The target, small ribosomal subunit protein uS17 from Prochlorococcus marinus subsp. pastoris, poses a problem of mixed chemistry. The site lies mostly on beta strands, where long, positively charged side chains sit among small polar and hydrophobic ones. A binder has to cover the greasy parts while making up for the water it strips from the rest. All structures and binding effects here are computational predictions, with no experimental measurement behind them.

Target sequence: MALKERIGTVVSDKMDKTVVVAVINRYPHPTYKKIVSKTTRYKAHDPENSCVLGDRVKIKETRPLSAHKRWAIEEILNKTIMSKEDKK

The starting binder, a 122-residue nanobody: QVQLQESGGGLVQAGGSLRLSCAASGTTGIIDWAGWYRQAPGKEREFVATIYSDGITYYADSVKGRFTISRDNAKNTVYLQMNSLKPEDTAVYYCAVDLYNPRTGIIPYGYWGQGTQVTVSS

Residues are numbered sequentially along each chain, not by an antibody scheme. Every change is in the binder. Each mutant is made from and compared with the best design so far, and its changes carry forward only if it ranks higher.

## Arginine at 32

D32R, in CDR1, is predicted to bind worse. The original aspartate forms a salt bridge with target R26, whereas the mutant cannot be placed reliably on the target. The likely cause is that an attraction has become a repulsion between arginines.

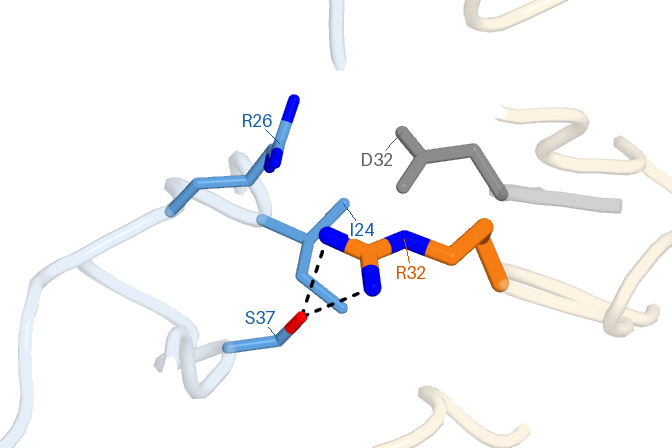
D32R near target I24, R26 and S37, with the old side chain gray, the new one orange and target residues blue. Only one of the repeated predictions is pictured each time, with dashes for its possible hydrogen bonds; the description keeps to bonds found in a majority of the models.

## Glutamate at 32

D32E leaves predicted binding about the same. Glutamate keeps the salt bridge to target R26 and, being a carbon longer, also rests against target I24. Charge seems to matter more than length here.

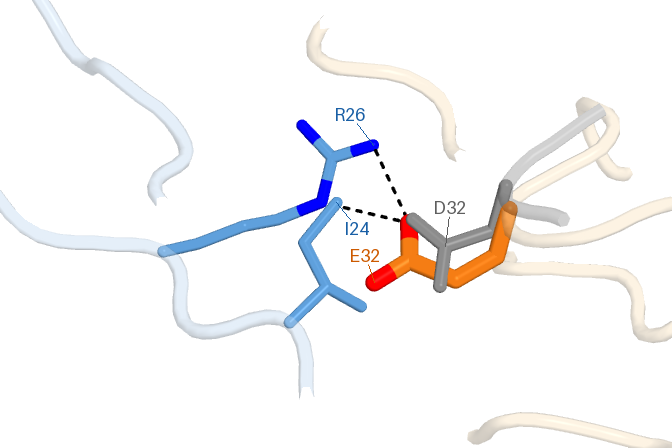
D32E with target I24 and R26.

## Changes across CDR2 and CDR3

Y52W, I56F, D98N and Y109F together bring a large predicted loss. In CDR2, Y52 hydrogen-bonds to target T9 and the backbone of T9 and A22, and I56 leans on target T39. In CDR3, D98 pairs with target R56, while Y109 only grazes target N78. The mutant has no dependable modelled position. Extra bulk or the missing charge could be responsible, but these are not separated.

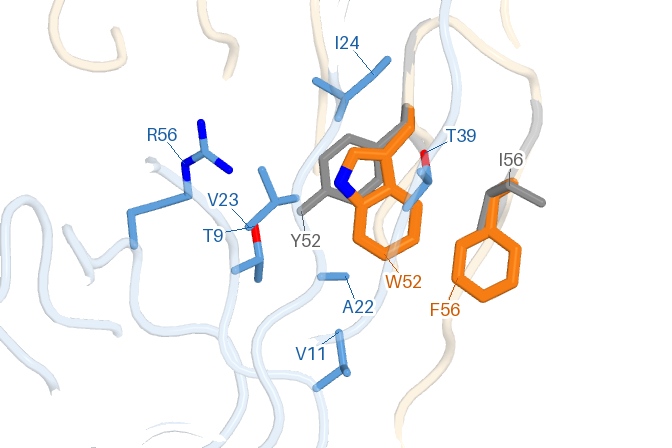
Y52W and I56F laid onto the earlier pose, with target T9, A22, I24 and T39.

## Threonine at 107

I107T, in CDR3, is predicted to bind better and is carried forward. Neither the isoleucine nor the smaller, more polar threonine touches the target consistently, so the contacts do not explain the gain. An effect on the loop's shape is possible.

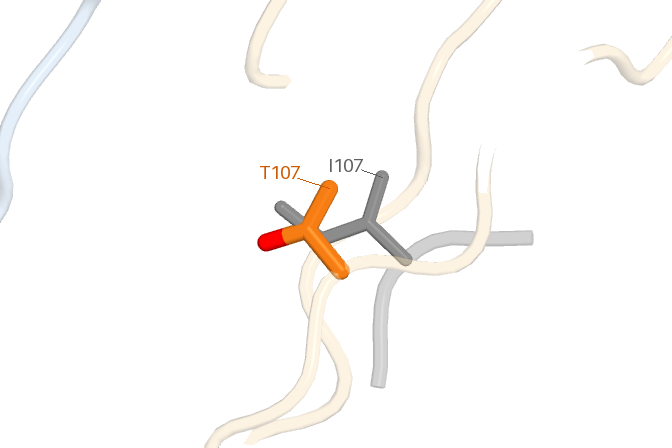
I107T, with no target residue close enough to draw.

## Positions 56 and 58

With I56S and Y58F, the design ranks about the same. Serine still touches target T39, suggesting that binder position 56 does not need a large hydrophobic group. Phenylalanine keeps the tyrosine's contacts with target V11 and A22 and adds T39 and R41. The ring appears to serve without its hydroxyl, though the changes could offset each other.

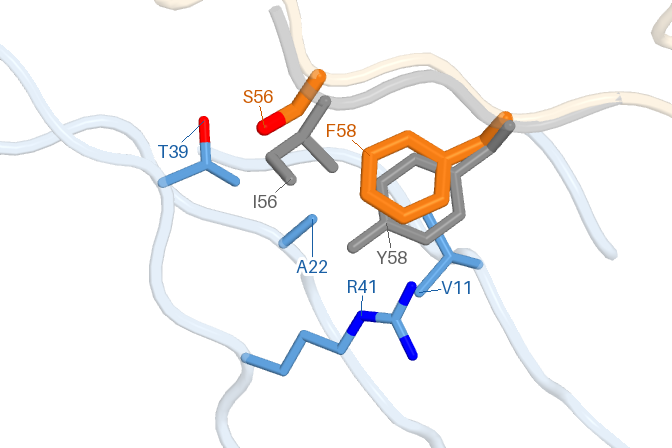
Y58F and I56S with target V11, A22, T39 and R41.

## Three aromatics and an aspartate

The mutant carrying Y52K, D54S, Y58T and Y100H ranks far lower. Beforehand, the rings of Y52 and Y58 cover the patch around target A22, D54 hydrogen-bonds to target T39, and Y100 lies against target R26. Afterwards, no convincing complex emerges. Losing aromatic cover while adding a lysine opposite a basic surface is a plausible cause.

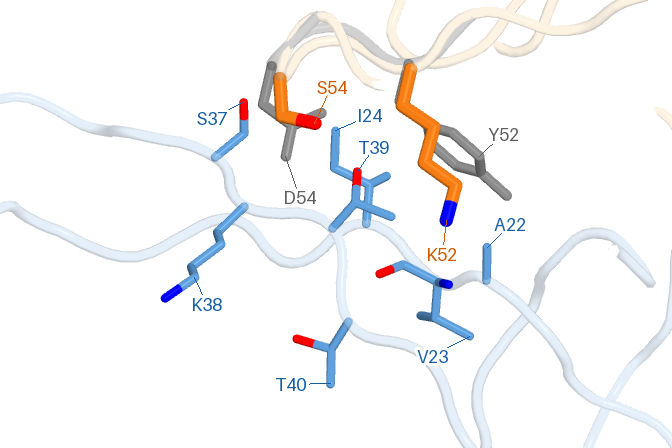
Y52K and D54S laid onto the earlier pose, with target A22, I24, K38 and T39.

## Positions 30, 54, 56 and 98

Combining I30P, D54G, I56Y and D98L is expected to hurt badly. I30 has no lasting target contact and I56 touches target T39. The aspartates supply hydrogen bonds to T39 and the salt bridge to target R56, which glycine and leucine side chains cannot replace. The mutant's placement is uncertain, and the added proline and tyrosine may also contribute.

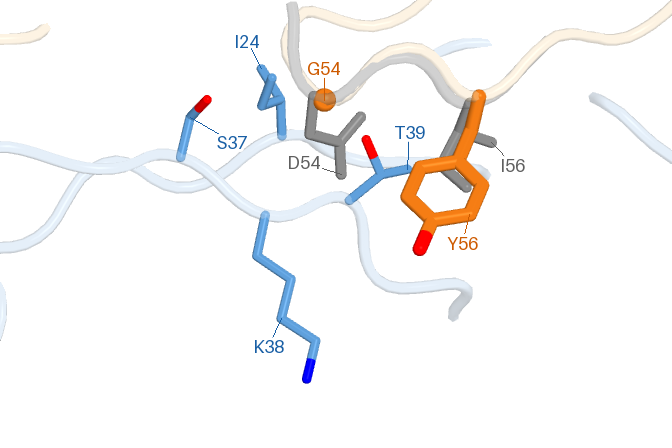
D54G and I56Y laid onto the earlier pose, with target I24, S37, K38 and T39.

## Changes in every CDR

A large predicted loss follows from D32G, Y52F, D98T and Y100L. They remove the acids that pair with target R26 and R56, the hydroxyl at binder position 52 and the ring lying against R26. The mutant finds no clear binding position. Leaving those arginines without charged partners may account for this, though no change is isolated.

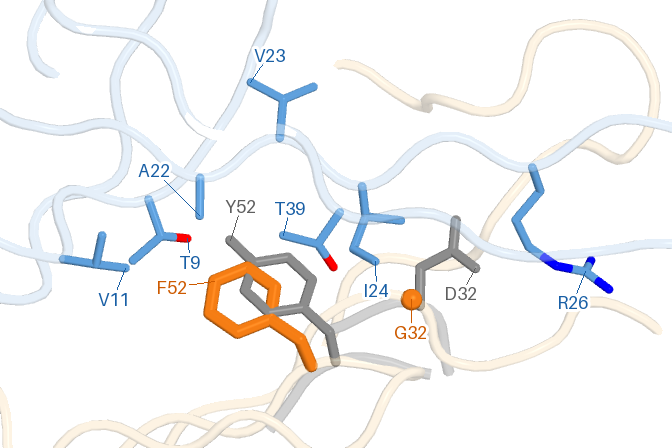
Y52F and D32G with target T9, A22, I24 and R26.

## Alanine at 57

T57A makes no real difference to predicted binding. Although it sits in CDR2 between residues that touch the target, neither threonine nor alanine does so steadily. This fits the way neighbouring side chains in an extended chain point in opposite directions.

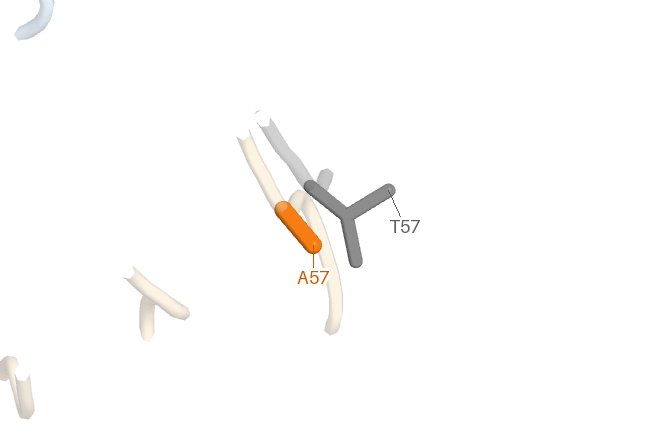
T57A, with no target residue near enough to show.

## Serine at 54

On its own, D54S ranks lower. The aspartate lies against target K38 and T39 and hydrogen-bonds to both the side chain and backbone of T39. Serine keeps only the side-chain bond. A carboxylate probably suits this spot because it offers more accepting oxygens, and a negative charge beside a lysine.

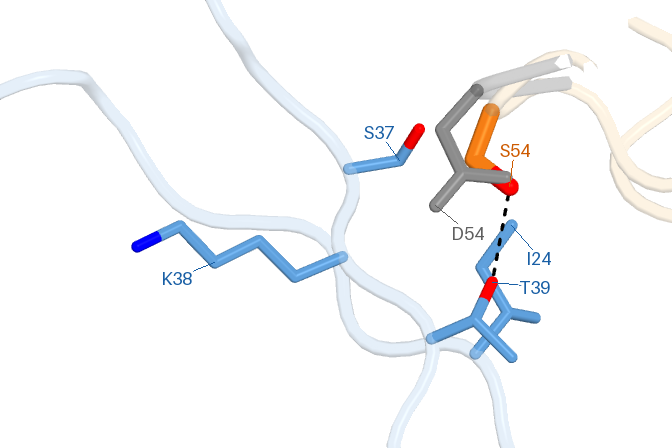
D54S with target I24, S37, K38 and T39.

## Phenylalanine at 52

Predicted binding holds steady with Y52F alone. The hydrogen bonds to target T9 and A22 disappear, but the ring still covers target A22, I24 and T39. Those bonds may only repay the cost of taking the hydroxyl out of water. This change is therefore unlikely to explain, by itself, the loss in the earlier combination containing it.

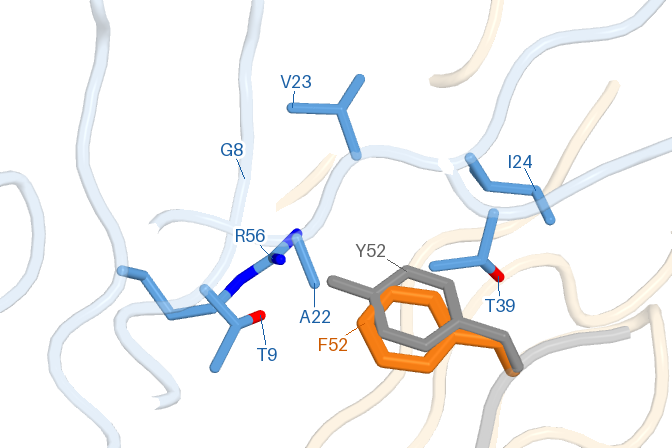
Y52F with target T9, A22, I24, T39 and R56.

## Positions 32, 52, 56 and 109

D32L, Y52P, I56T and Y109D are together predicted to bind far worse. Leucine keeps contact with target I24 but loses the salt bridge to R26. Proline only brushes target I24 and T39, and threonine scarcely reaches T39. Position 109, which in the best design so far touches target I7 and L77, now just skims N78.

The binder shifts, and its W33 and Y37 gain contacts with target T9 and T80 respectively. These apparently cannot make up for what is lost.

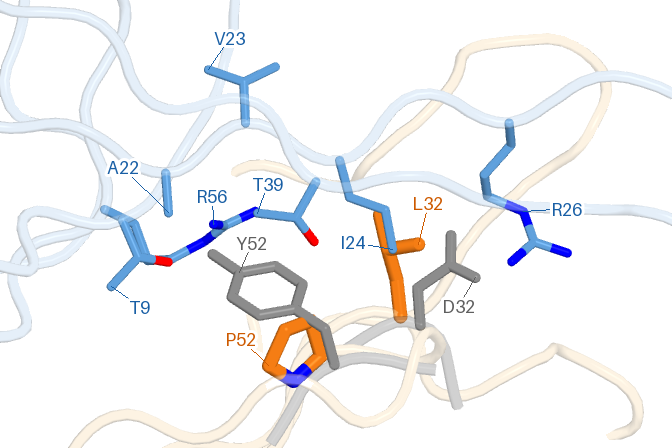
Y52P and D32L with target T9, A22, I24, R26 and T39.

## Positions 54 and 98

Pairing D54F with D98E gives a large predicted loss. Phenylalanine cannot make the aspartate's side-chain hydrogen bonds to target T39, while glutamate lengthens the acid that pairs with target R56. With no trustworthy model of the complex, either change or both could be the cause.

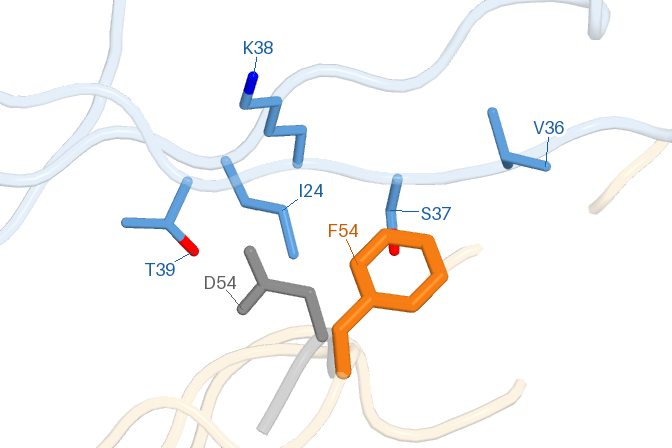
D54F laid onto the earlier pose, with target I24, S37, K38 and T39.

## Positions 52 and 54

Y52F with D54L is expected to hurt. The phenylalanine stays on target A22, I24 and T39 and reaches V11, but leucine loses the bonds to T39 and only grazes target S37. The binder moves, drawing its I56 off target T39 and its Y58 off target A22. Since Y52F alone has little effect, D54L is the likelier cause, perhaps because the aspartate holds CDR2 in place.

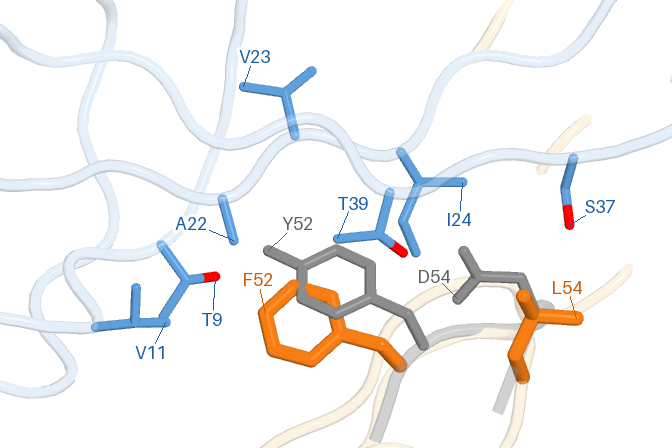
Y52F and D54L with target V11, A22, I24, S37 and T39.

## Positions 32 and 108

D32E and P108Q yield a predicted gain, and both are kept. Glutamate maintains the contact with target I24 and the salt bridge to R26. Position 108, in CDR3, has no steady target contact before or after. Elsewhere, binder S53 loses a hydrogen bond to target S37, and binder Y109 leaves target L77.

These contacts do not explain the gain. D32E alone made little difference in the starting design, so freeing the loop from proline may matter, but P108Q is not tested alone.

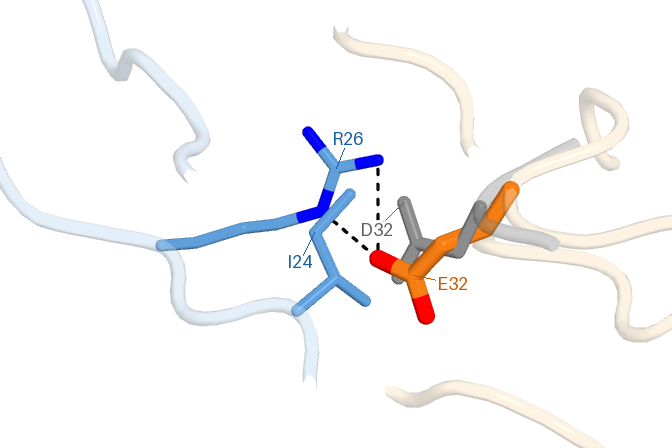
D32E with target I24 and R26.

## Positions 32, 52, 54 and 98

With E32M, Y52E, D54N and D98P, the design ranks far lower and has no well-defined place on the target. Neutral residues replace the acids facing target R26, T39 and R56, and a carboxylate replaces the ring over target A22 and I24. An acid probably helps only where it has a suitable partner, even on a basic target.

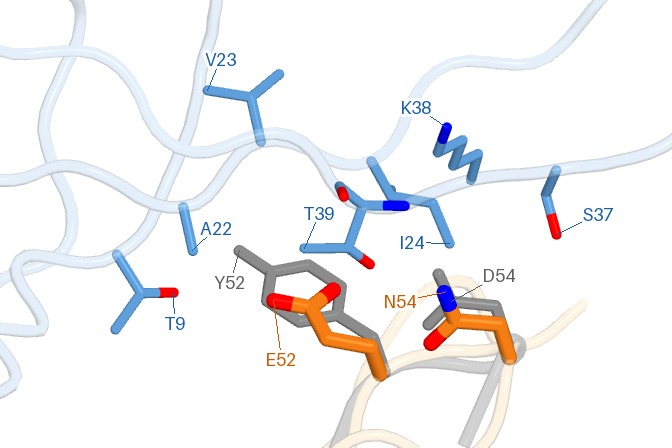
Y52E and D54N laid onto the earlier pose, with target T9, A22, I24 and T39.

## Positions 54, 56, 98 and 109

D54S, I56F, D98N and Y109K are expected to hurt severely. The original residues engage target K38, T39, R56 and I7, but the mutant's contacts cannot be modelled with confidence. D54S already ranks lower alone, and asparagine cannot keep the salt bridge to target R56, so the loss need not come from the new lysine or phenylalanine.

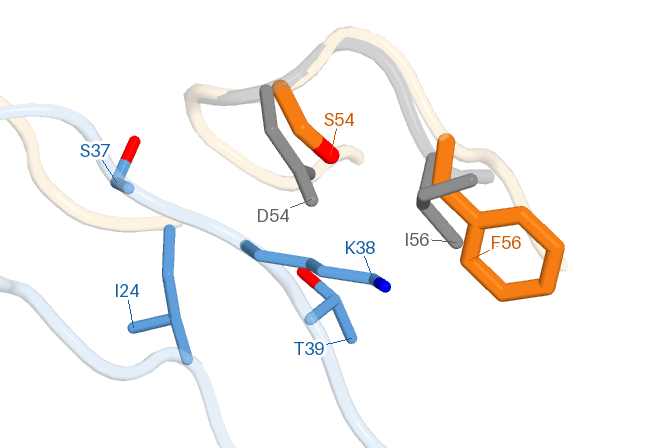
D54S and I56F laid onto the earlier pose, with target I24, S37, K38 and T39.

## Glutamate at 98

D98E alone is predicted to bind far worse. Both acids form the salt bridge with target R56, so the contacts do not account for the drop. The extra carbon may strain the pairing or disturb the base of CDR3. The swap tolerated at position 32 is costly here, and it could explain much of the loss seen alongside D54F.

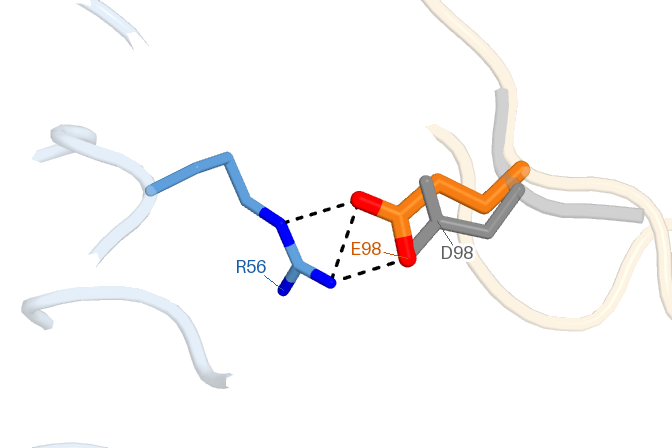
D98E with target R56.

## Positions 30, 56, 58 and 109

The mutant with I30S, I56S, Y58W and Y109R is predicted to bind better, and all these changes are kept. Position 30 still has no steady target contact, and S56 still touches target T39. Tryptophan spreads from target V11 and A22 to T39 and R41. Arginine keeps the contact with target I7, though it brings a like charge near target R56, which gains a hydrogen bond from binder Y52.

The broader ring may help, but F58 reached the same residues without a predicted gain, and no single change can take the credit.

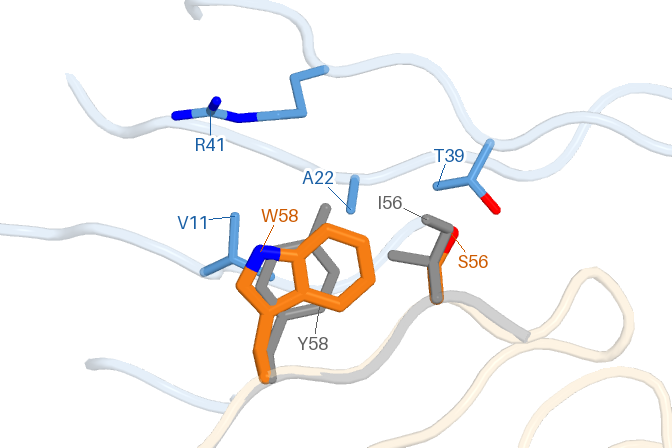
Y58W and I56S with target V11, A22, T39 and R41.

## What this target wants

The best design overall carries I30S, D32E, I56S, Y58W, I107T, P108Q and Y109R. It ranks far higher than the start, with moderate confidence in its predicted interface.

Its sequence: QVQLQESGGGLVQAGGSLRLSCAASGTTGSIEWAGWYRQAPGKEREFVATIYSDGSTWYADSVKGRFTISRDNAKNTVYLQMNSLKPEDTAVYYCAVDLYNPRTGITQRGYWGQGTQVTVSS

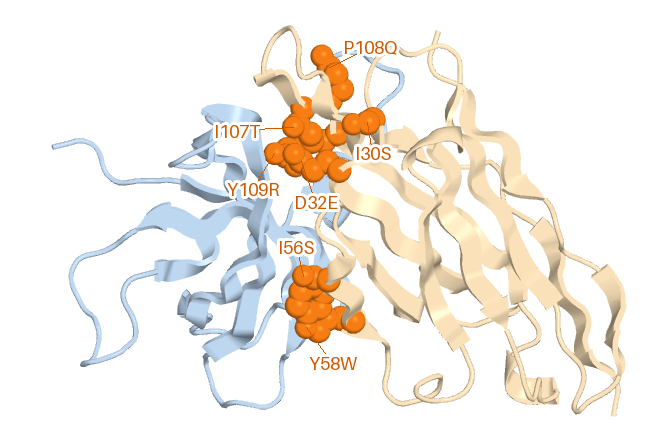
The final complex, with the target pale blue, the binder pale orange and side chains that differ from the start as orange spheres.

The predictions favor acids at particular binder positions. Position 98 wants aspartate opposite target R56, as every mutant altering it ranks far lower. Position 54 prefers aspartate against target K38 and T39, and position 32 accepts either acid opposite target R26.

They also favor aromatic cover of target V11, A22, I24 and T39: tyrosine or phenylalanine at binder position 52, and either of those or tryptophan at 58. Position 56 can be small. Binder W33, Y37, F47 and D61 contact the target but are untested, and Y100 is changed only in combinations. Changes at CDR3 positions 107 to 109 feature in every predicted gain, so that stretch merits further exploration.

The predictions argue against a positive charge at binder position 32, a serine or hydrophobic side chain at 54, even a slightly longer acid at 98, and replacing several of these contact residues at once.